Biochemist: The target is a bacterial SRPBCC family protein.

Target sequence: MAHISVSTEIDATPERVWEVVEPVERHVDWMHDAVAIRFETDQTRGVGTRFLCDTKVGPIRLVDKMEITEWVPGEVMGVRHTGIVTGTGRFTLTAIDLGRRTRFTWAEELVFPWFLGGPIGAWIGGKLVMGAIWRRNLRGLARIVEQG

Starting minibinder: SINEEIEMHKAILRILRGFIRRVKRQIRENPGDNKLRKILFGELKFLQQLVQIVQELLAEAQAEAQ

The predicted pose of the binder on its target:
Amino acid sequence: MAHISVSTEIDATPERVWEVVEPVERHVDWMHDAVAIRFETDQTRGVGTRFLCDTKVGPIRLVDKMEITEWVPGEVMGVRHTGIVTGTGRFTLTAIDLGRRTRFTWAEELVFPWFLGGPIGAWIGGKLVMGAIWRRNLRGLARIVEQG
Amino acid sequence: SINEEIEMHKAILRILRGFIRRVKRQIRENPGDNKLRKILFGELKFLQQLVQIVQELLAEAQAEAQ
């Protein structure tokens, strides 16, 4: 199981950052690898929300099944996802600088699918690349939040 | 910073290309082992896809930095 953790500091309050991330359907605006989000039910917010995420990373296309497992406004949104890659993810908002800024952290626990049991390169390479993808995503989020 | 991301992508590419060279060597060193070679060719293809991903990330970051 691989653990990935990426953070950025955003010049906005946690409440402002939450306003940007709360609409799950708008995650495509800052998650560069997310192409489309399709809810499976009428529920679009909160624990138990289920949706499909069409993902494209370079030449790789896949669909992740997602279920929201944590939802604490201004603090935490957690998901469980299944598909070719299975695992959990969560982002957290931590107030810094007396609440004027936010440390936004994406943390993920992944079972790399079809791990071949010896290829150190596939394990390490996959982890490094996922970190790079999420660093780009967090830069996009910060830009959107700080513009509004 | 965007400059730090550019250097990170370059470092990741260097690492991935090192892994690719190692896998190619293992393929050459095991010419008769069809089961192992199938696994190694699968890993090689995956690593090449990772390189393509990082190359796109690097190009995007370089364009943004200008």

Structural biologist: All structures and binding outcomes here are computer predictions, not measurements.

Biochemist: The first candidate changes the binder's Ile2 to Met, Glu43 to Ile and Leu50 to Ile. What happens?

Structural biologist: Predicted binding is greatly reduced. Originally, Ile2 in helix 1 rests against target Arg139. In helix 2, Glu43 hydrogen-bonds to the backbone of target Ala122, and Leu50 covers target Gly125, Gly126 and Val129. An isoleucine side chain cannot make that hydrogen bond, but the candidate cannot be placed reliably, so the cause is uncertain.

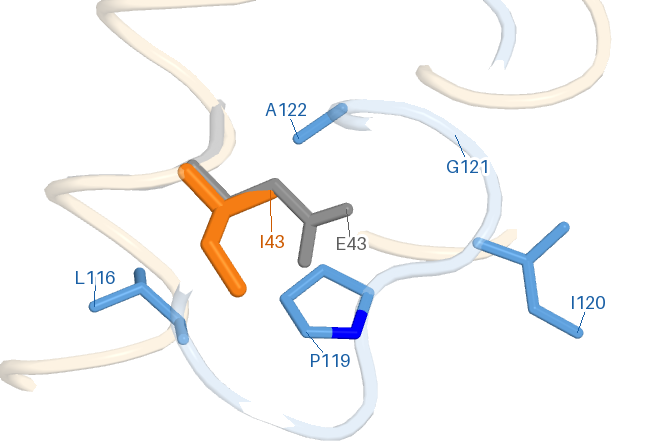
Glu43 to Ile is overlaid on the earlier pose near target Pro119 through Ala122, with the old side chain gray, the new one orange and target residues blue. In every panel, a dashed line is a polar contact in that particular model; a bond that most other predictions lack is treated as absent in the text.

Biochemist: What about Met8 to Val, Glu56 to Gly and Glu60 to Asp?

Structural biologist: Predicted affinity decreases. Met8 reaches from helix 1 to target Ala132 and Arg135, whereas the shorter valine makes no lasting contact. Asp60 keeps the salt bridge to target Arg136. Glu56 only grazes target Gly58, though glycine in its place may destabilize helix 2.

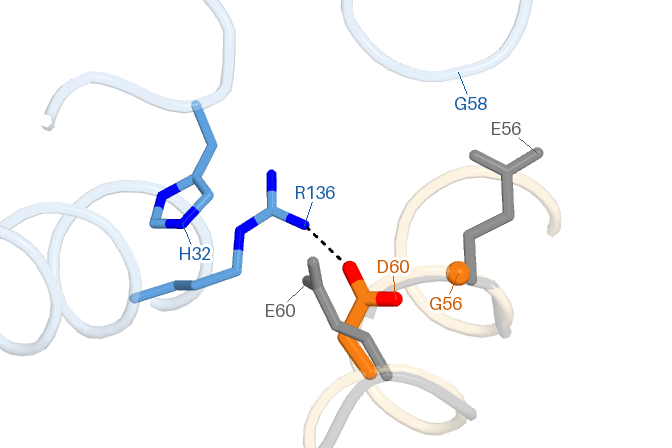
Glu60 to Asp and Glu56 to Gly are shown with target Gly58 and Arg136.

Biochemist: And Glu5 to Arg, Ile53 to Asn and Glu60 to Asp?

Structural biologist: Predicted binding is sharply reduced, with no dependable pose to inspect. Glu5 originally pairs with target Arg139, which arginine would probably repel. Asn53 would put a polar group where isoleucine meets the target's hydrophobic Val57, Val129 and Ile133.

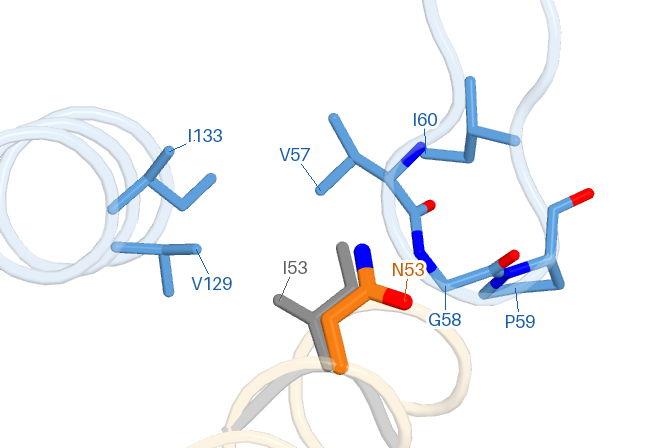
Ile53 to Asn is overlaid on the earlier pose beside target Val57, Val129 and Ile133.

Biochemist: How do Ile39 to Leu, Glu43 to Asp and Leu50 to Ser fare, all in helix 2?

Structural biologist: Predicted affinity decreases. Leu39 gains a backbone hydrogen bond with target Gly118, and Asp43 bonds to the target backbone at Gly118 and Gly121 instead of Ala122. But Ser50 hardly reaches target Gly125 and Val129. Losing leucine's nonpolar cover may outweigh the new bonds.

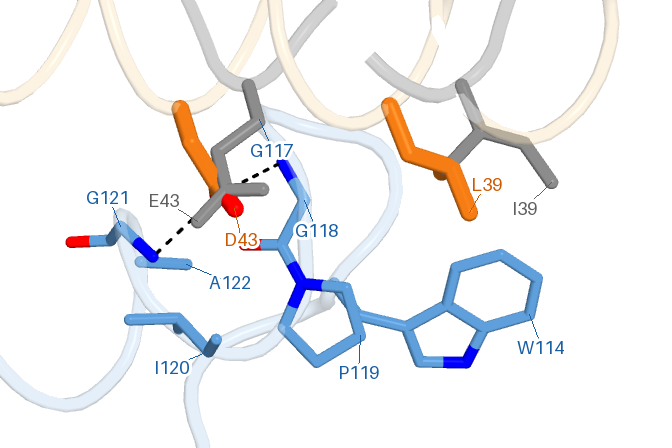
Glu43 to Asp and Ile39 to Leu appear beside target Gly117 through Ala122.

Biochemist: What comes of Leu36 to Lys, Gln52 to Glu and Leu57 to Met?

Structural biologist: Predicted binding is improved, and this becomes the working design. Met57 in helix 2 keeps leucine's contacts with target Ala132 and Arg136 and adds Ile133, so its longer, flexible chain may fit better. Position 36 has no stable contact before or after, and Glu52 loses glutamine's contact with target Pro59. No substitution can be credited alone.

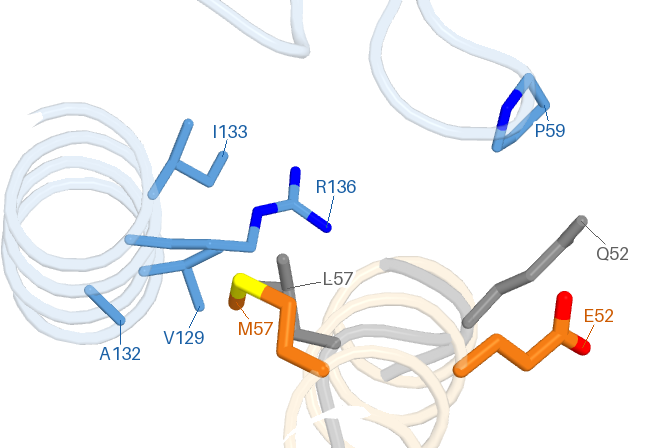
Leu57 to Met and Gln52 to Glu are shown with target Pro59, Ala132, Ile133 and Arg136.

Biochemist: On that background, what about Glu5 to Asp, Leu16 to Phe and Gln49 to Phe?

Structural biologist: Predicted affinity decreases steeply. Asp5 pairs with target Arg135 as well as Arg139, and Phe49 adds target Ile60 to Pro59. However, Phe16 in helix 1 meets target Leu128 and Val129 instead of Gly125, while binder Ile15, Phe19 and Val54 lose contacts. The ring may be too bulky for the close approach that glycine allows.

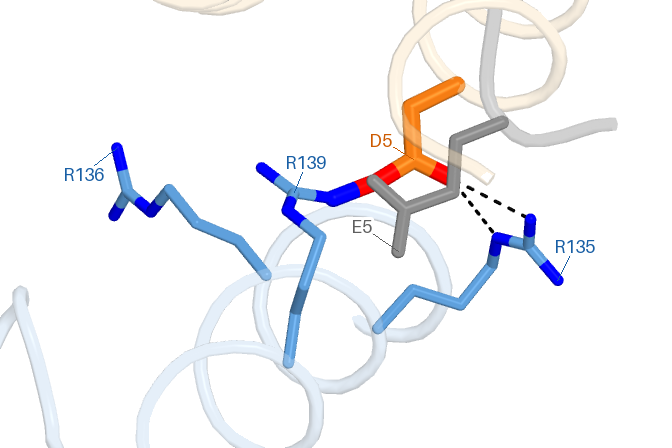
Glu5 to Asp is shown with target Arg135, Arg136 and Arg139.

Biochemist: And Ile2 to Trp, Ile53 to Thr and Glu64 to Asp?

Structural biologist: Predicted binding is greatly reduced. Trp2 still lies against target Arg139, but the smaller, more polar Thr53 gives up target Val57. Near the binder's C-terminus, Asp64 loses the salt bridges to target Arg139 and Arg143, probably because it is too short.

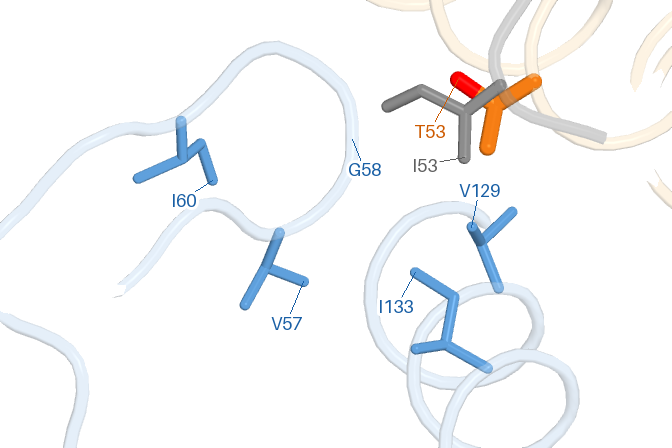
Ile53 to Thr appears among target Val57, Gly58, Val129 and Ile133.

Biochemist: What do Glu5 to Asp, Gln49 to His and Leu50 to Phe do?

Structural biologist: They reduce predicted binding. Asp5 retains the salt bridge to target Arg139, His49 stays against target Pro59, and Phe50 adds target Ala122 and Gly126. Yet binder Ile2, Phe46 and Val54 lose contacts, suggesting that the larger ring gains surface at its neighbors' expense.

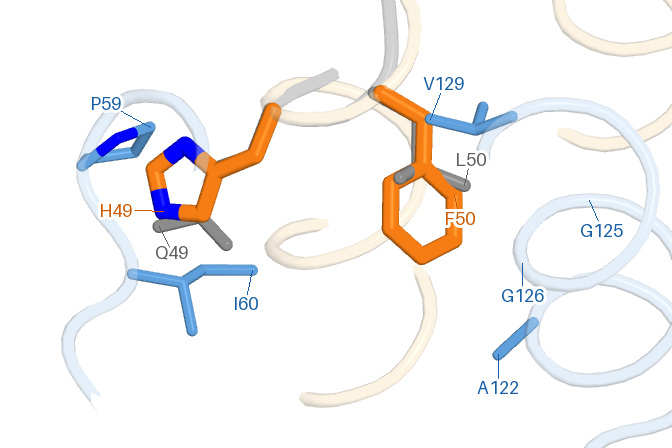
Leu50 to Phe and Gln49 to His are shown with target Pro59, Ala122, Gly125, Gly126 and Val129.

Biochemist: How about His9 to Asn, Leu47 to Thr and Ala61 to Glu?

Structural biologist: Predicted affinity increases, and all three substitutions join the working design. Glu61, late in helix 2, forms a salt bridge to target Arg139 that alanine cannot. Asn9, like histidine, only brushes target Ala132, and Thr47 skims target Ala122. Meanwhile, binder Phe19 and Val23 gain target Ile120, and binder Leu40 gains target Pro119. The smaller threonine may let that loop settle closer, though its effect cannot be separated from the others.

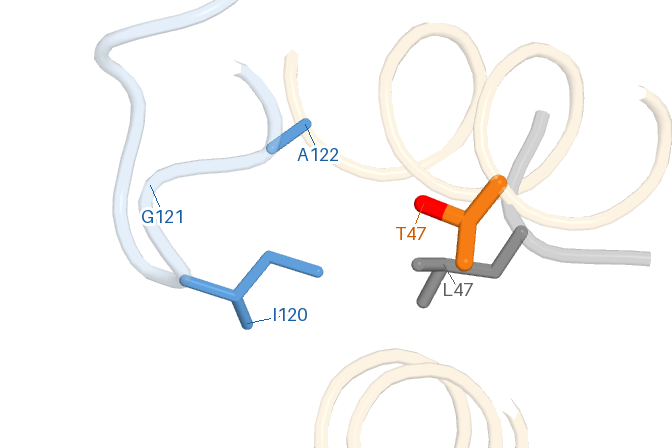
Leu47 to Thr is shown beside target Ile120, Gly121 and Ala122.

Biochemist: From there, what happens with Lys36 to Gln, Ile39 to Leu and Glu43 to Asn?

Structural biologist: Predicted binding is reduced. In the working design, Glu43 hydrogen-bonds to the backbone of target Ile120, Gly121 and Ala122. A carboxylate suits the exposed backbone NH groups typical of a helix's start. The shorter, neutral Asn43 loses those bonds and rests on target Pro119, a plausible cause. Gln36 loses a faint contact with that proline, while Leu39 gains target Gly117.

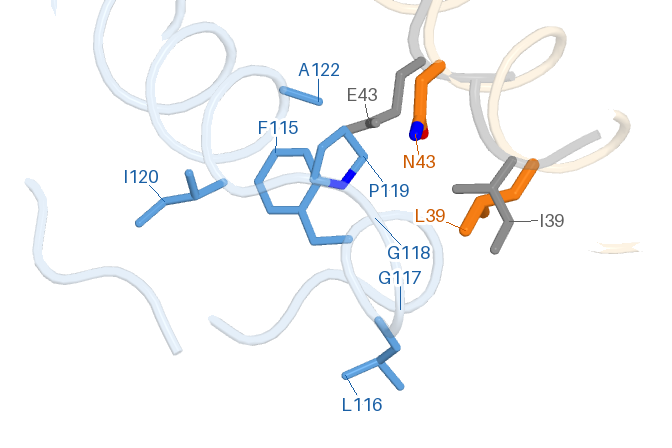
Glu43 to Asn and Ile39 to Leu appear with target Gly117, Pro119, Ile120 and Ala122.

Biochemist: And Arg22 to Phe, Leu50 to Phe and Val54 to Ile?

Structural biologist: There is a large decrease in predicted affinity. Phe50 and Ile54 keep the same target partners, including Val129, and Phe22 loses arginine's glancing contact with target Ile120. Binder Phe19 and Val23 also leave Ile120, and Phe19 loses target Ile124. Extra bulk on helix 2 may disturb how helix 1 sits.

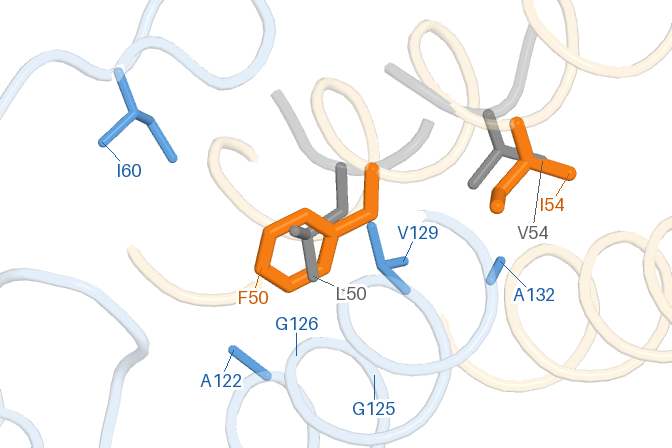
Leu50 to Phe and Val54 to Ile are shown against target Gly125, Gly126 and Val129.

Biochemist: What if Asn9 to His, Glu52 to Gln and Met57 to Leu restore those starting residues?

Structural biologist: Predicted binding is strongly reduced. His9 remains marginal, but Leu57 loses target Ile133, and Gln52 loses target Pro59, which Glu52 touches in the current working design. Binder Glu64 also loses its salt bridges. This fits a benefit from Met57 or Glu52, but they again change together.

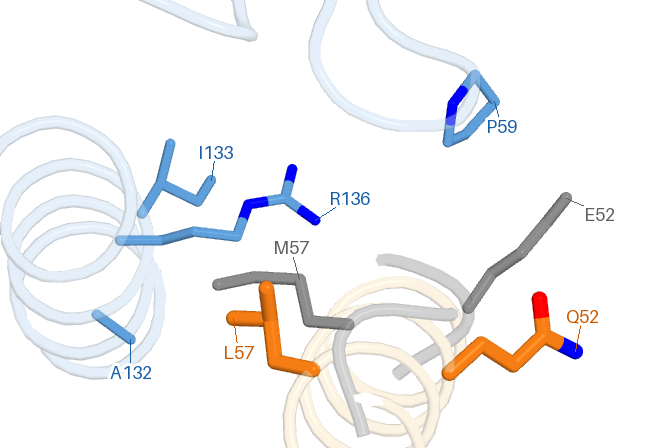
Met57 to Leu and Glu52 to Gln appear with target Pro59, Ala132, Ile133 and Arg136.

Biochemist: How does the candidate with Phe46 to Trp, Leu50 to Phe and Glu56 to Val do?

Structural biologist: Its predicted affinity decreases. In the middle of helix 2, Trp46 keeps target Leu116 but trades Ala122 and Gly126 for Ile84 and Phe115. Phe50 adds target Leu116, and Val56 loses a light touch on target Gly58. The larger rings may shift the helix, since binder Gln49 loses target Pro59 and binder Glu64 loses target Arg139.

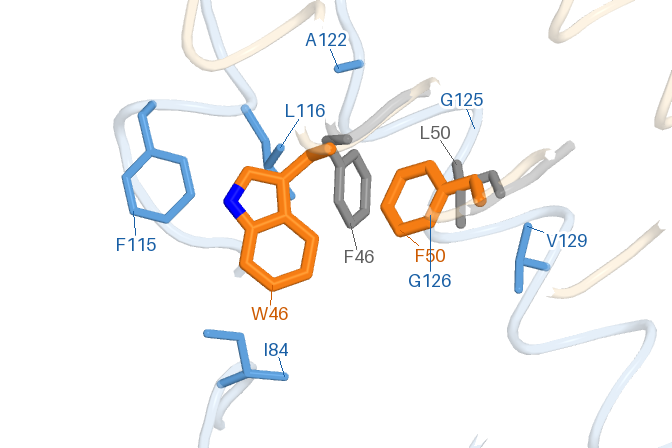
Leu50 to Phe and Phe46 to Trp are shown with target Ile84, Phe115, Leu116 and Gly126.

Biochemist: What about Glu5 to Asp, Gln26 to Ile and Glu43 to Ile?

Structural biologist: Predicted binding is greatly reduced. Asp5 still pairs with target Arg139, and Ile26 loses only slight contact with target Pro119 and Ile120. The likelier cause is Ile43, which touches that proline but forfeits glutamate's hydrogen bonds. Binder Phe19 and Val23 lose target Ile120 too.

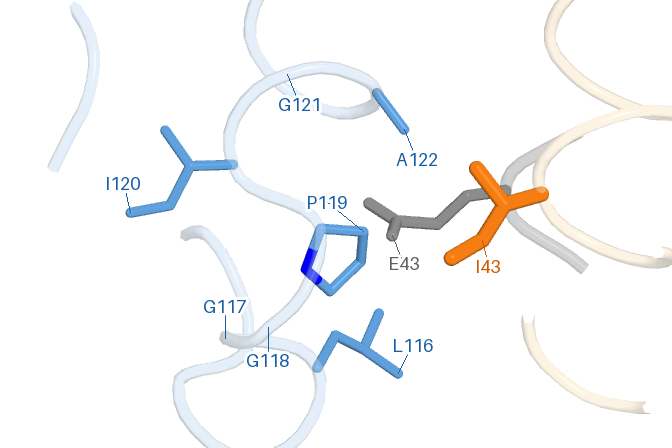
Glu43 to Ile is shown along target Leu116 through Ala122.

Biochemist: And Ile2 to Val, Thr47 to Ile and Glu64 to Lys?

Structural biologist: Predicted affinity decreases. Lys64 replaces glutamate's salt bridges with a positive charge near target Arg143, presumably a repulsion. Ile47 presses against target Gly121 and Ala122, while the contacts from binder Phe19, Val23 and Leu40 to the target loop disappear, consistent with a need for a small residue at 47. Val2 loses only a marginal contact.

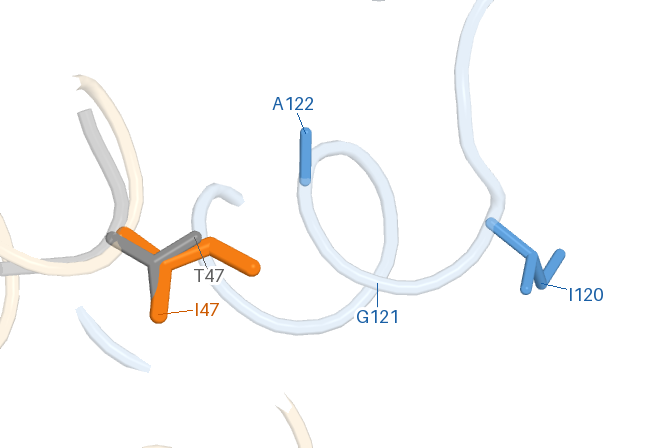
Thr47 to Ile appears beside target Ile120, Gly121 and Ala122.

Biochemist: In helix 1, what follows from Glu5 to Tyr, Ile12 to Leu and Leu16 to Phe?

Structural biologist: Predicted binding is sharply reduced. Tyr5 lies against target Arg135 and Arg139 but cannot form a salt bridge, and binder Glu61 loses its bridge as well. Leu12 keeps target Leu128. Phe16 keeps target Gly125 and adds Val129, but binder Ile15 and Phe19 lose contacts, again suggesting crowding.

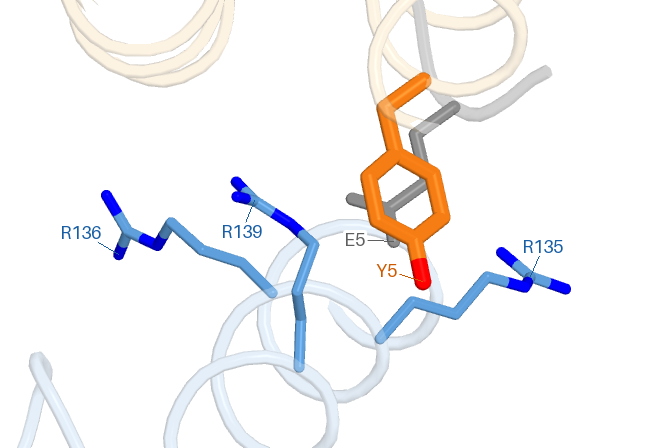
Glu5 to Tyr is shown with target Arg135, Arg136 and Arg139.

Biochemist: What about Ile12 to Tyr, Arg22 to Val and Phe46 to Tyr?

Structural biologist: Predicted affinity decreases greatly. Tyr12 keeps target Leu128 and adds Ala132 and a hydrogen bond to Arg135, but binder Ile15 and Phe19 lose hydrophobic contacts, and Val22 no longer grazes target Ile120. Tyr46 retains target Ala122 while losing Leu116 and Gly126, so its hydroxyl may suit that nonpolar patch poorly.

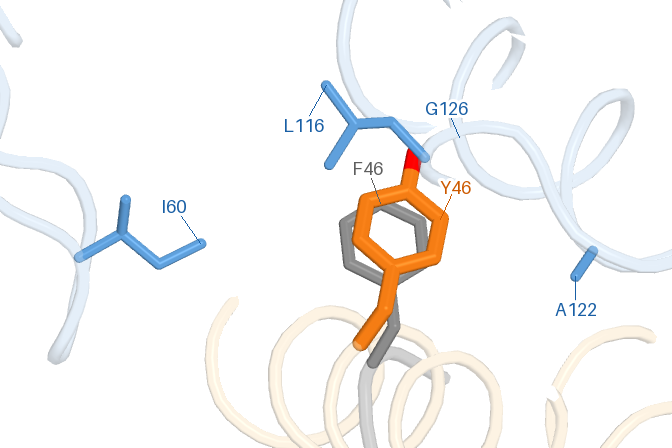
Phe46 to Tyr appears among target Ile60, Leu116, Ala122 and Gly126.

Biochemist: And Asn9 to Tyr, Glu43 to Leu and Gln49 to Met?

Structural biologist: Predicted binding is much reduced. Tyr9 makes fuller contact with target Ala132, and Met49 moves from target Pro59 to Ile60. Leu43 touches target Pro119 and Ala122 without glutamate's hydrogen bonds, and binder Val23, Leu40 and Phe46 lose contacts. Added hydrophobic surface apparently cannot replace that polar anchor.

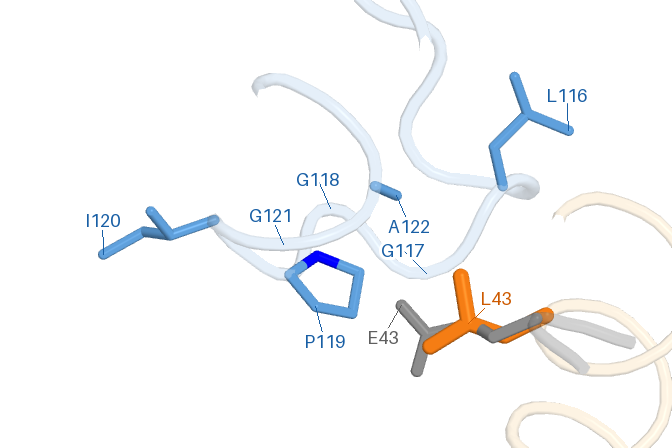
Glu43 to Leu is shown along target Leu116 through Ala122.

Biochemist: Which design comes out best overall?

Structural biologist: The working design carrying His9 to Asn, Leu36 to Lys, Leu47 to Thr, Gln52 to Glu, Leu57 to Met and Ala61 to Glu. Its predicted binding is greatly improved over the start, and its interface is modelled with confidence.

Final sequence: SINEEIEMNKAILRILRGFIRRVKRQIRENPGDNKKRKILFGELKFTQQLVEIVQEMLAEEQAEAQ

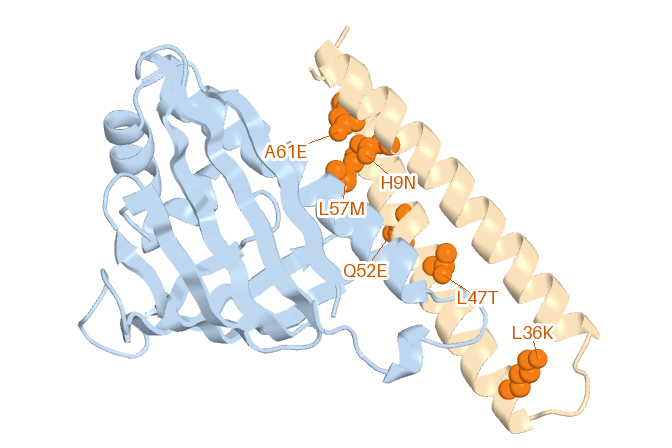
The final complex shows the target in pale blue and the binder in pale orange, with side chains that differ from the start as orange spheres.

Biochemist: So what does this target want from a binder?

Structural biologist: Substitutions always come in groups here, so individual preferences are inferences. The predictions favor a close-fitting hydrophobic center with acidic anchors at both ends.

In the center, binder Ile12, Ile15, Leu16, Phe46, Leu50, Ile53 and Val54 cover the target helix around Gly125, Gly126, Leu128 and Val129. Flexible Met57 reaches target Ile133, while binder Gln49 and Glu52 border target Pro59.

At one end, binder Glu43 holds the target backbone from Ile120 to Ala122. A small Thr47 appears to leave room for binder Phe19, Val23 and Leu40 to meet target Pro119 and Ile120. At the other end, binder glutamates at 5, 60, 61 and 64 pair with target Arg136, Arg139 and Arg143, and the long Met8 lies against target Arg135.

The predictions disfavor replacing Glu43, putting aromatic rings at 16 or 50, enlarging Phe46, making 50 or 53 polar, and facing the target's arginines with positive charges. They tend to favor preserving the fit of both helices over adding contacts with one larger side chain.